User: What is the target, and where is its site?

The target sequence is: MSATRWLLCTALIATGLSAAAQTTTPWKWRDKAGQVHISDLPPPRDIAEKDILQRPMVIQRQVAAQAAASAPSAPASGAKADPELEARRQRVRQEQEARAKVEDAAQAAVRAENCKRAQSYLRTLEDGRPQFRYTEKGEREVLDDQQRHAEMQRARQTIASDCR

The starting minibinder is: SREELRRLLEDALAEFLRENPGRRHIILNEDDDRDEIIIEVRRRGRLVVMVIDLNGGGMPPYYHGPGRPPSPFRRLFRRIARIFRRWRRRQ

A model of the two together, with the target as the first chain:
Amino acid sequence: MSATRWLLCTALIATGLSAAAQTTTPWKWRDKAGQVHISDLPPPRDIAEKDILQRPMVIQRQVAAQAAASAPSAPASGAKADPELEARRQRVRQEQEARAKVEDAAQAAVRAENCKRAQSYLRTLEDGRPQFRYTEKGEREVLDDQQRHAEMQRARQTIASDCR
Amino acid sequence: SREELRRLLEDALAEFLRENPGRRHIILNEDDDRDEIIIEVRRRGRLVVMVIDLNGGGMPPYYHGPGRPPSPFRRLFRRIARIFRRWRRRQ
């Protein structure tokens, strides 16, 4: 065992650190019905901040906060907000509102598709054809009458929530 | 307790979202009338539903919907089933 081989092994171990995986925590919130939502999209605007249970790590605009904190006091005589800065802030707010409206419309479209699918599924259940479910092993099981009725009620609940 | 099961399920669902990026939305809901936990996974208008029956004498979770569940959901489904079985043994 030479000291030279020992040193080379030590150097290789020190370079074994890989870049950390870029994992982000999803959003988690509770809605007014008490249901827990987990999503990689932000919650709707009607969710209060206290009901947000978890949010992704967000890069804070610390440069903007430092710039705002270090901004000089308003000029003395005729102190008024800078119109150009206020116009920029207004544009940013308007852009954020427009994005939120697009996201809300996308969520409404998802609900409409869920509604259509649930209605189609309910019709299939009412048709009387054999229905199947899959176990964790991937095996197919035929629904009995009681299970069929439970599935029909579940489909009706989805229709009530998503077809509005 | 039931809240511990809910928390374990929420952690597994959050991990699933981290492992499978995409515009996915998961709703975890309790149906008190049937004593069931319902997990809805939504993606671009597709809905995958997993049901855990707390009263069914320890019946395994099942997937509800047409056709066989896609591969990523099969792995999630197995993980959820393992969590439920482990939780049930501790009860």

Advisor: It is a DUF4124 domain-containing protein from Betaproteobacteria. Its site includes strands around Q35 to S39 and R133 to T135, with nearby loops and helices. All structures and binding changes here are computed, not measured.

User: Will swapping the binder's A to G at position 14, G to A at 22 and Y to F at 62 worsen binding?

Advisor: Yes, predicted binding is worse, so the start remains the baseline. Neither design has a reliable placement to explain why.

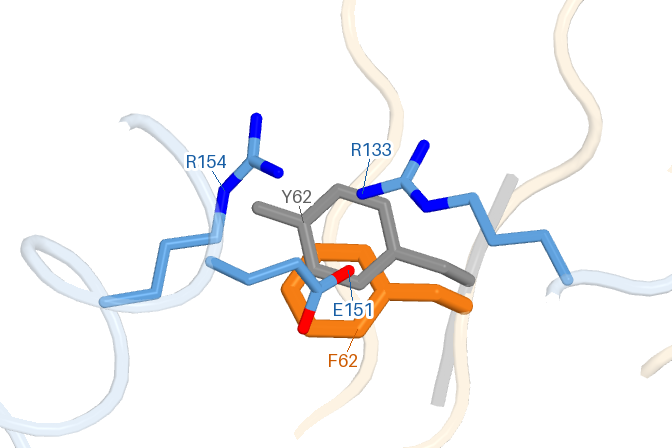
Y to F at position 62, old side chain gray and new orange, with target R133, E151 and R154 in blue. Each close-up shows one of several predicted models, with close polar atoms joined by dashes; the text counts only contacts that most of the models share.

User: How would A to E at position 14, R to M at 24, N to E at 29 and G to L at 56 change the interaction?

Advisor: They are predicted to strengthen it, making this the baseline. The binder now has a defined placement. Its helical E14 forms a salt bridge with target K28 and hydrogen-bonds to target Q54. Its M24 backbone bonds to target S39 and D40, its E29 rests against target Q35, and its L56 makes no lasting contact. Charge pairing plausibly helps, though no swap is isolated.

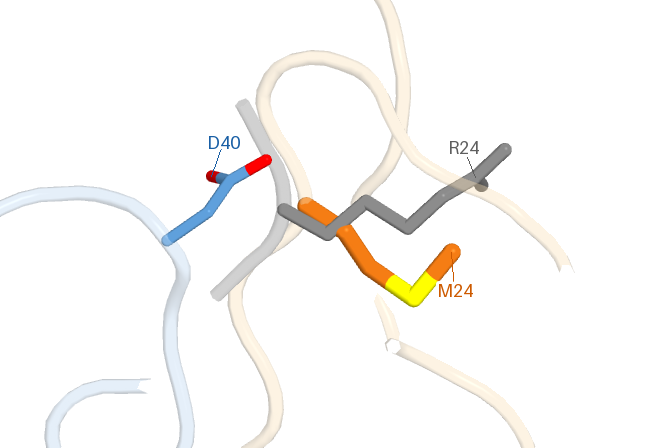
R to M at position 24, with target D40.

User: With E to W at position 10, L to K at 13 and L to M at 17, is binding tighter or looser?

Advisor: Far looser in the prediction, with no dependable placement. Tryptophan cannot keep binder E10's salt bridge to target K28, and lysine puts charge where binder L13 meets the target's hydrophobic I38. Either could hurt.

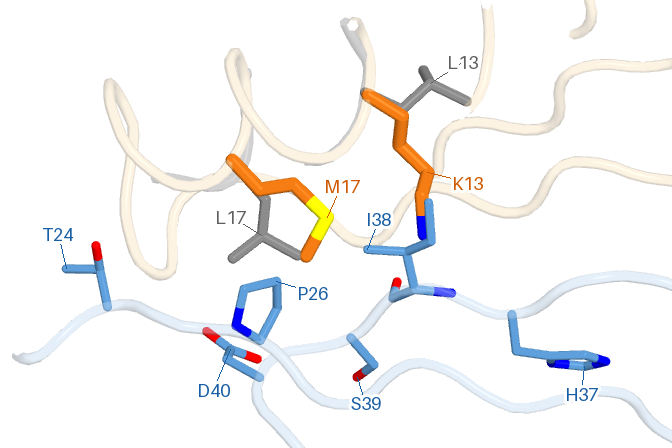
L to M at position 17 and L to K at 13, with target P26 and I38.

User: Is L to I at position 13, L to H at 28, Y to W at 63 and R to L at 68 worse than the baseline?

Advisor: Yes, predicted binding is far worse. Baseline L28 pairs backbones with target V36, and baseline R68 leans on target Y134. Either contact may suffer, but the variant's placement is unresolved.

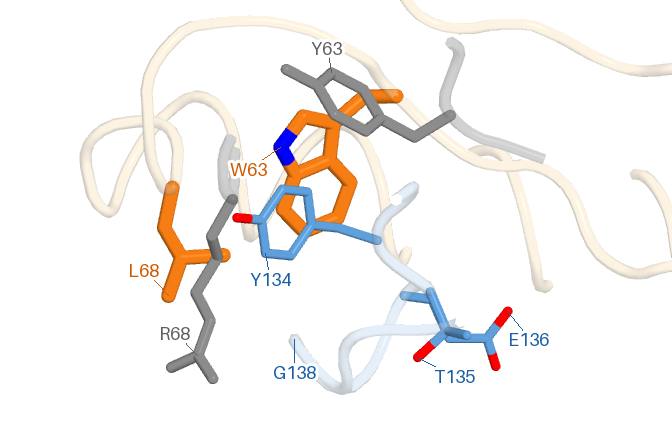
Y to W at position 63 and R to L at 68, with target Y134 and E136.

User: Does E to V at position 14, L to Y at 28 and R to F at 68 count as a gain?

Advisor: No, it loses predicted binding and any clear placement. Valine cannot pair with the charge of target K28, which may contribute.

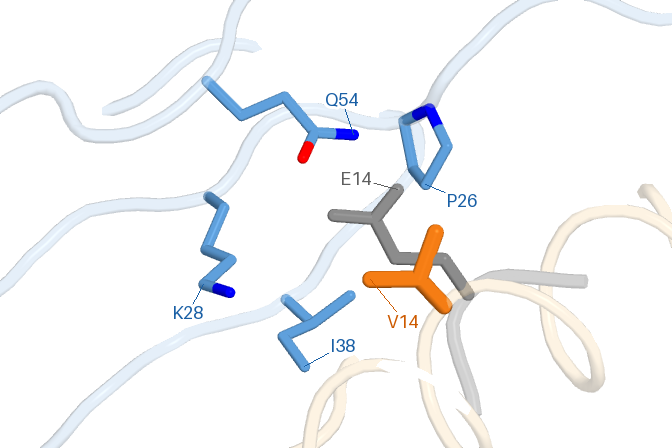
E to V at position 14, with target P26, K28 and Q54.

User: Will E to S at position 10, R to K at 34 and Y to F at 62 bind worse?

Advisor: Yes, it is predicted to, and its placement is uncertain. Serine gives up a salt bridge to target K28, a possible cause, while lysine retains the positive charge that the baseline holds near target R154.

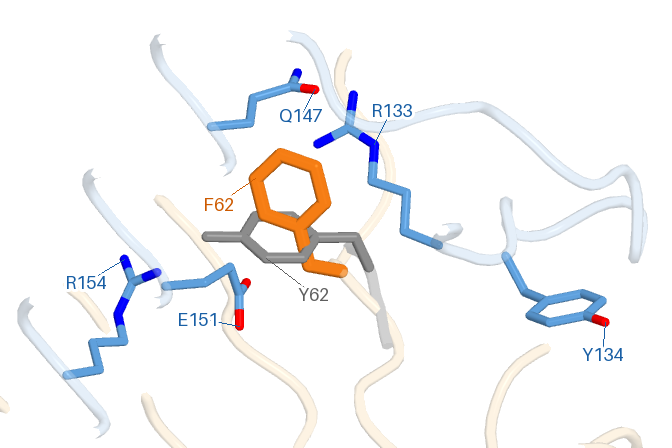
Y to F at position 62, with target R133 and E151.

User: How would R to E at position 18, H to R at 25, E to A at 29 and P to A at 66 affect binding?

Advisor: They are expected to weaken it, leaving no trustworthy placement. Binder H25 nestles against target W29, H37 and S39, hydrogen-bonding to that histidine. Long, charged arginine may fit poorly there, though the other swaps also alter contacting residues.

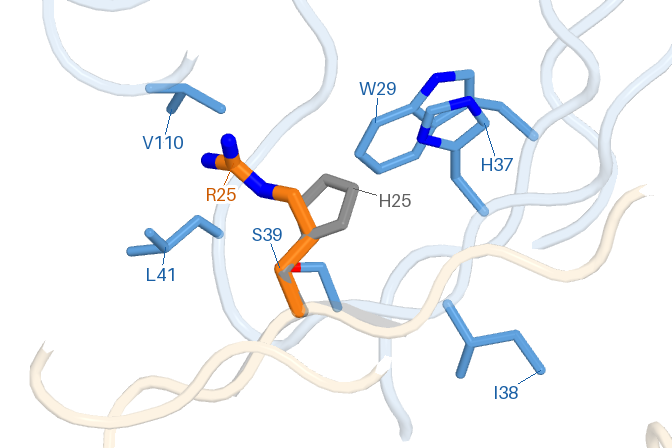
H to R at position 25, with target W29, H37 and S39.

User: Do L to Q at position 28 and L to V at 47 tighten or loosen binding?

Advisor: Predicted binding loosens greatly, with no settled placement. The contacts don't explain this: baseline L28 bonds to target V36 through its backbone, and baseline L47 has no consistent contact.

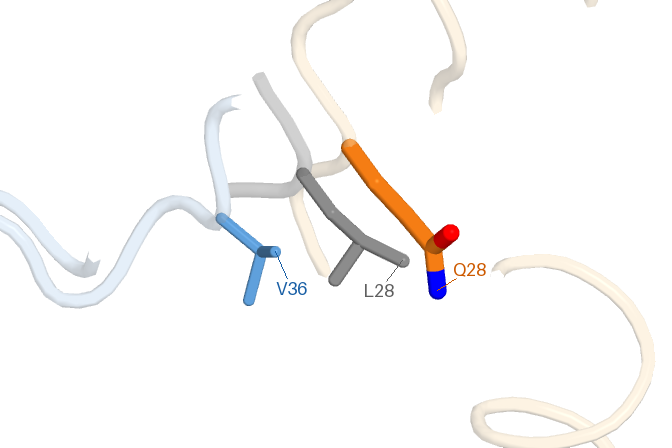
L to Q at position 28, with target V36.

User: Is the variant with L to I at position 28, P to M at 61 and H to Q at 64 worse?

Advisor: No, it is predicted to bind better and becomes the baseline. Binder I28 keeps the backbone bond to target V36. Binder M61 lies against target Y134 and pairs backbones with it, perhaps because methionine has the amide hydrogen that proline lacks. Binder position 64 trades target E151 for Y121. Individual contributions remain unknown.

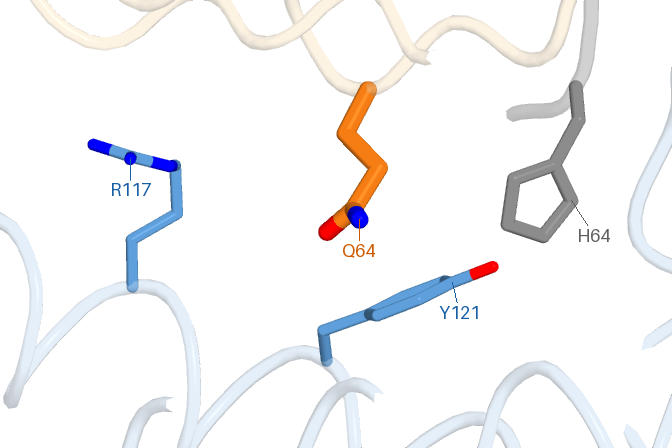
H to Q at position 64, with target R117 and Y121.

User: Should H to N at position 25, P to D at 60 and M to Q at 61 be considered a gain?

Advisor: No, computed binding falls sharply, and the placement becomes unreliable. Smaller or more polar side chains may undo packing between binder H25 and target W29, and between binder P60 and M61 and target R133 and Y134.

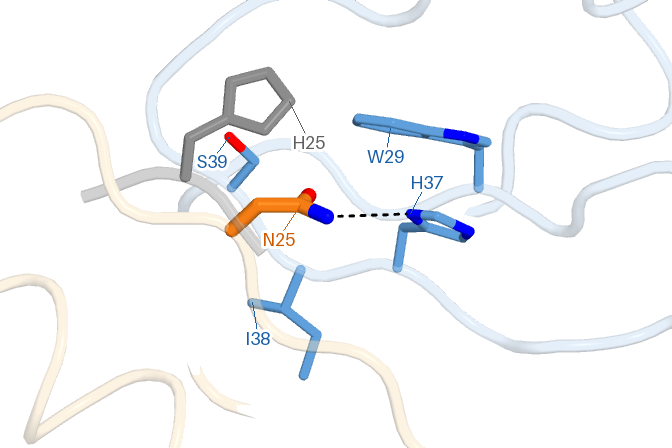
H to N at position 25, with target W29 and H37.

User: Will L to R at position 13, E to Y at 14 and L to D at 17 bind worse?

Advisor: Yes, far worse by prediction, without a credible placement. The binder helix loses an acid that pairs with target K28 and gains charges where it faces the target's nonpolar P26 and I38. Both are probably costly.

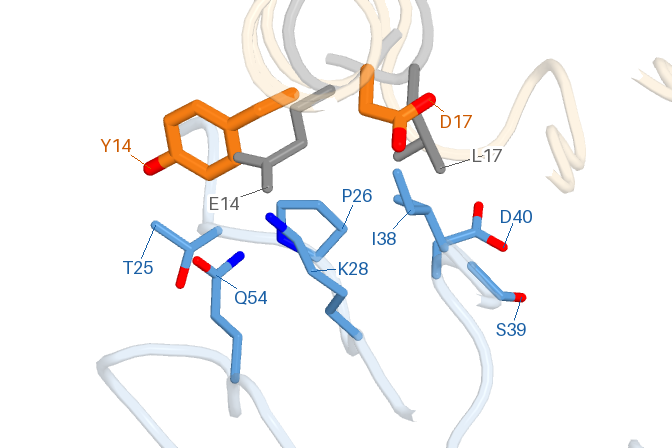
E to Y at position 14 and L to D at 17, with target P26, K28 and I38.

User: How would E to L at position 40, Y to V at 62 and A to K at 81 change the interaction?

Advisor: They weaken the modelled interaction, and the binder shifts. Its L40 meets target Y134 and its K81 forms a salt bridge with target E113. These apparently cannot offset losses that include binder Y62's contacts with target R133, L143 and E151; the smaller valine touches target Y121 instead.

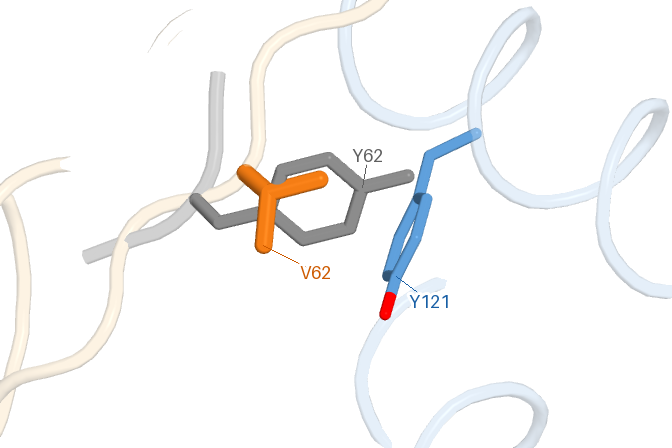
Y to V at position 62, with target Y121.

User: With I to V at position 26, I to W at 28 and F to M at 77, is binding tighter or looser?

Advisor: Much looser, as predicted, with no convincing placement. Valine may cover target I38 less well, tryptophan may crowd the pairing at target V36, and methionine removes a ring that lies against target T135 and E136.

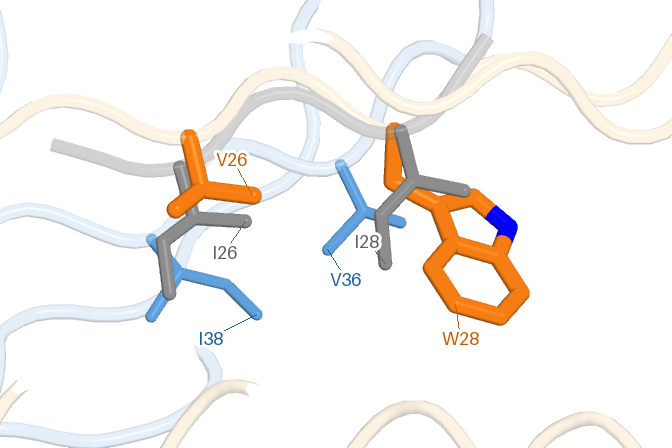
I to V at position 26 and I to W at 28, with target V36 and I38.

User: Is L to F at position 17 with Q to H at 64 worse than the baseline?

Advisor: No, predicted binding is far better, and both swaps carry forward. Binder F17 covers target P26, S39 and D40, where leucine covers P26, I38 and S39. The restored binder H64 keeps glutamine's contact with target Y121 and adds hydrogen bonds to it and target E151. Binder R23 also gains a salt bridge to target D40. Either ring, or both, could be responsible.

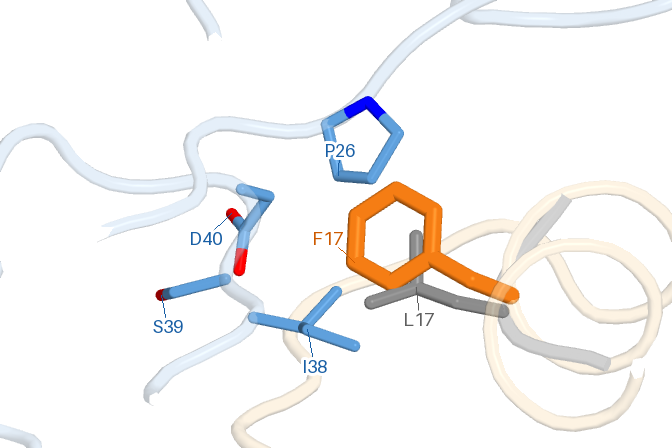
L to F at position 17, with target P26, S39 and D40.

User: Is E to Y at position 40, G to Y at 57 and Y to N at 62 a gain-of-binding variant?

Advisor: No, the predicted loss is large. The binder shifts, and although its Y40 reaches target V110, its N62 holds no contact. As with valine, losing tyrosine's ring and its hydrogen bond to target R133 may matter.

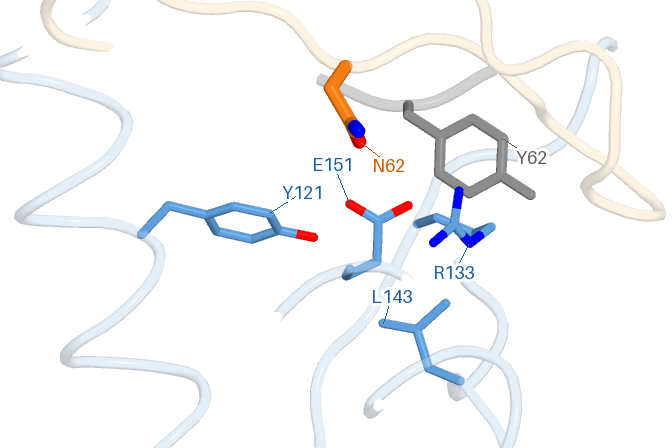
Y to N at position 62, with target R133, L143 and E151.

User: Will R to M at position 18 and I to V at 80 bind worse?

Advisor: No, predicted binding is about equal, so the baseline stays. Binder M18 extends arginine's contact with target T24 to T23 and T25 without evident benefit, and neither residue at binder position 80 steadily touches the target.

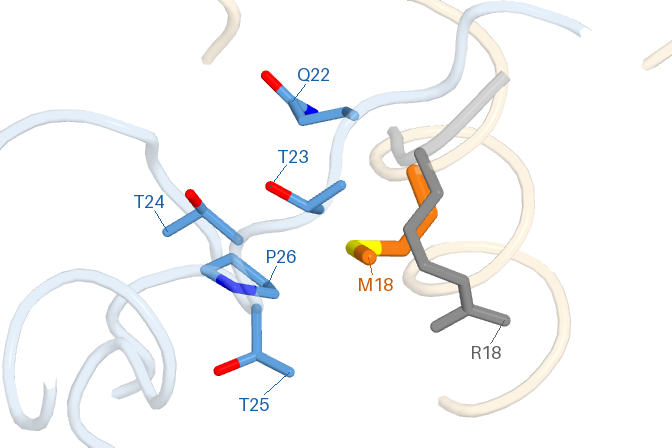
R to M at position 18, with target T23, T24 and T25.

User: Which design is best overall?

Advisor: The predictions favor the variant that introduces F17 and restores H64, retaining E14, M24, I28, E29, L56 and M61: SREELRRLLEDALEEFFRENPGRMHIIIEEDDDRDEIIIEVRRRGRLVVMVIDLNLGGMPMYYHGPGRPPSPFRRLFRRIARIFRRWRRRQ

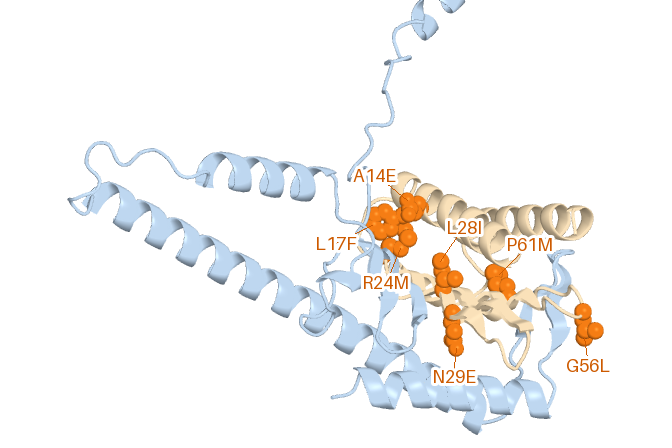
The final complex, target pale blue and binder pale orange, with side chains that differ from the start as orange spheres.

User: What does this target want from a binder?

Advisor: The predictions favor backbone pairing at two places: binder positions 24, 26 and 28 with target D40, I38 and V36, and binder 61 with target Y134. On the binder's first helix, they favor acids at 10 and 14 for target K28 and a hydrophobic residue at 17 against target P26. They also favor binder H25 beside target W29 and H37, binder Y62 against target R133, and binder H64 bridging target Y121 and E151, all rings that can both pack and hydrogen-bond.

Because the swaps come in groups, each preference is an inference. The predictions disfavor removing those acids or rings, adding charge at binder 13 or 17, and replacing leucine or isoleucine at binder 28 with a polar or aromatic side chain.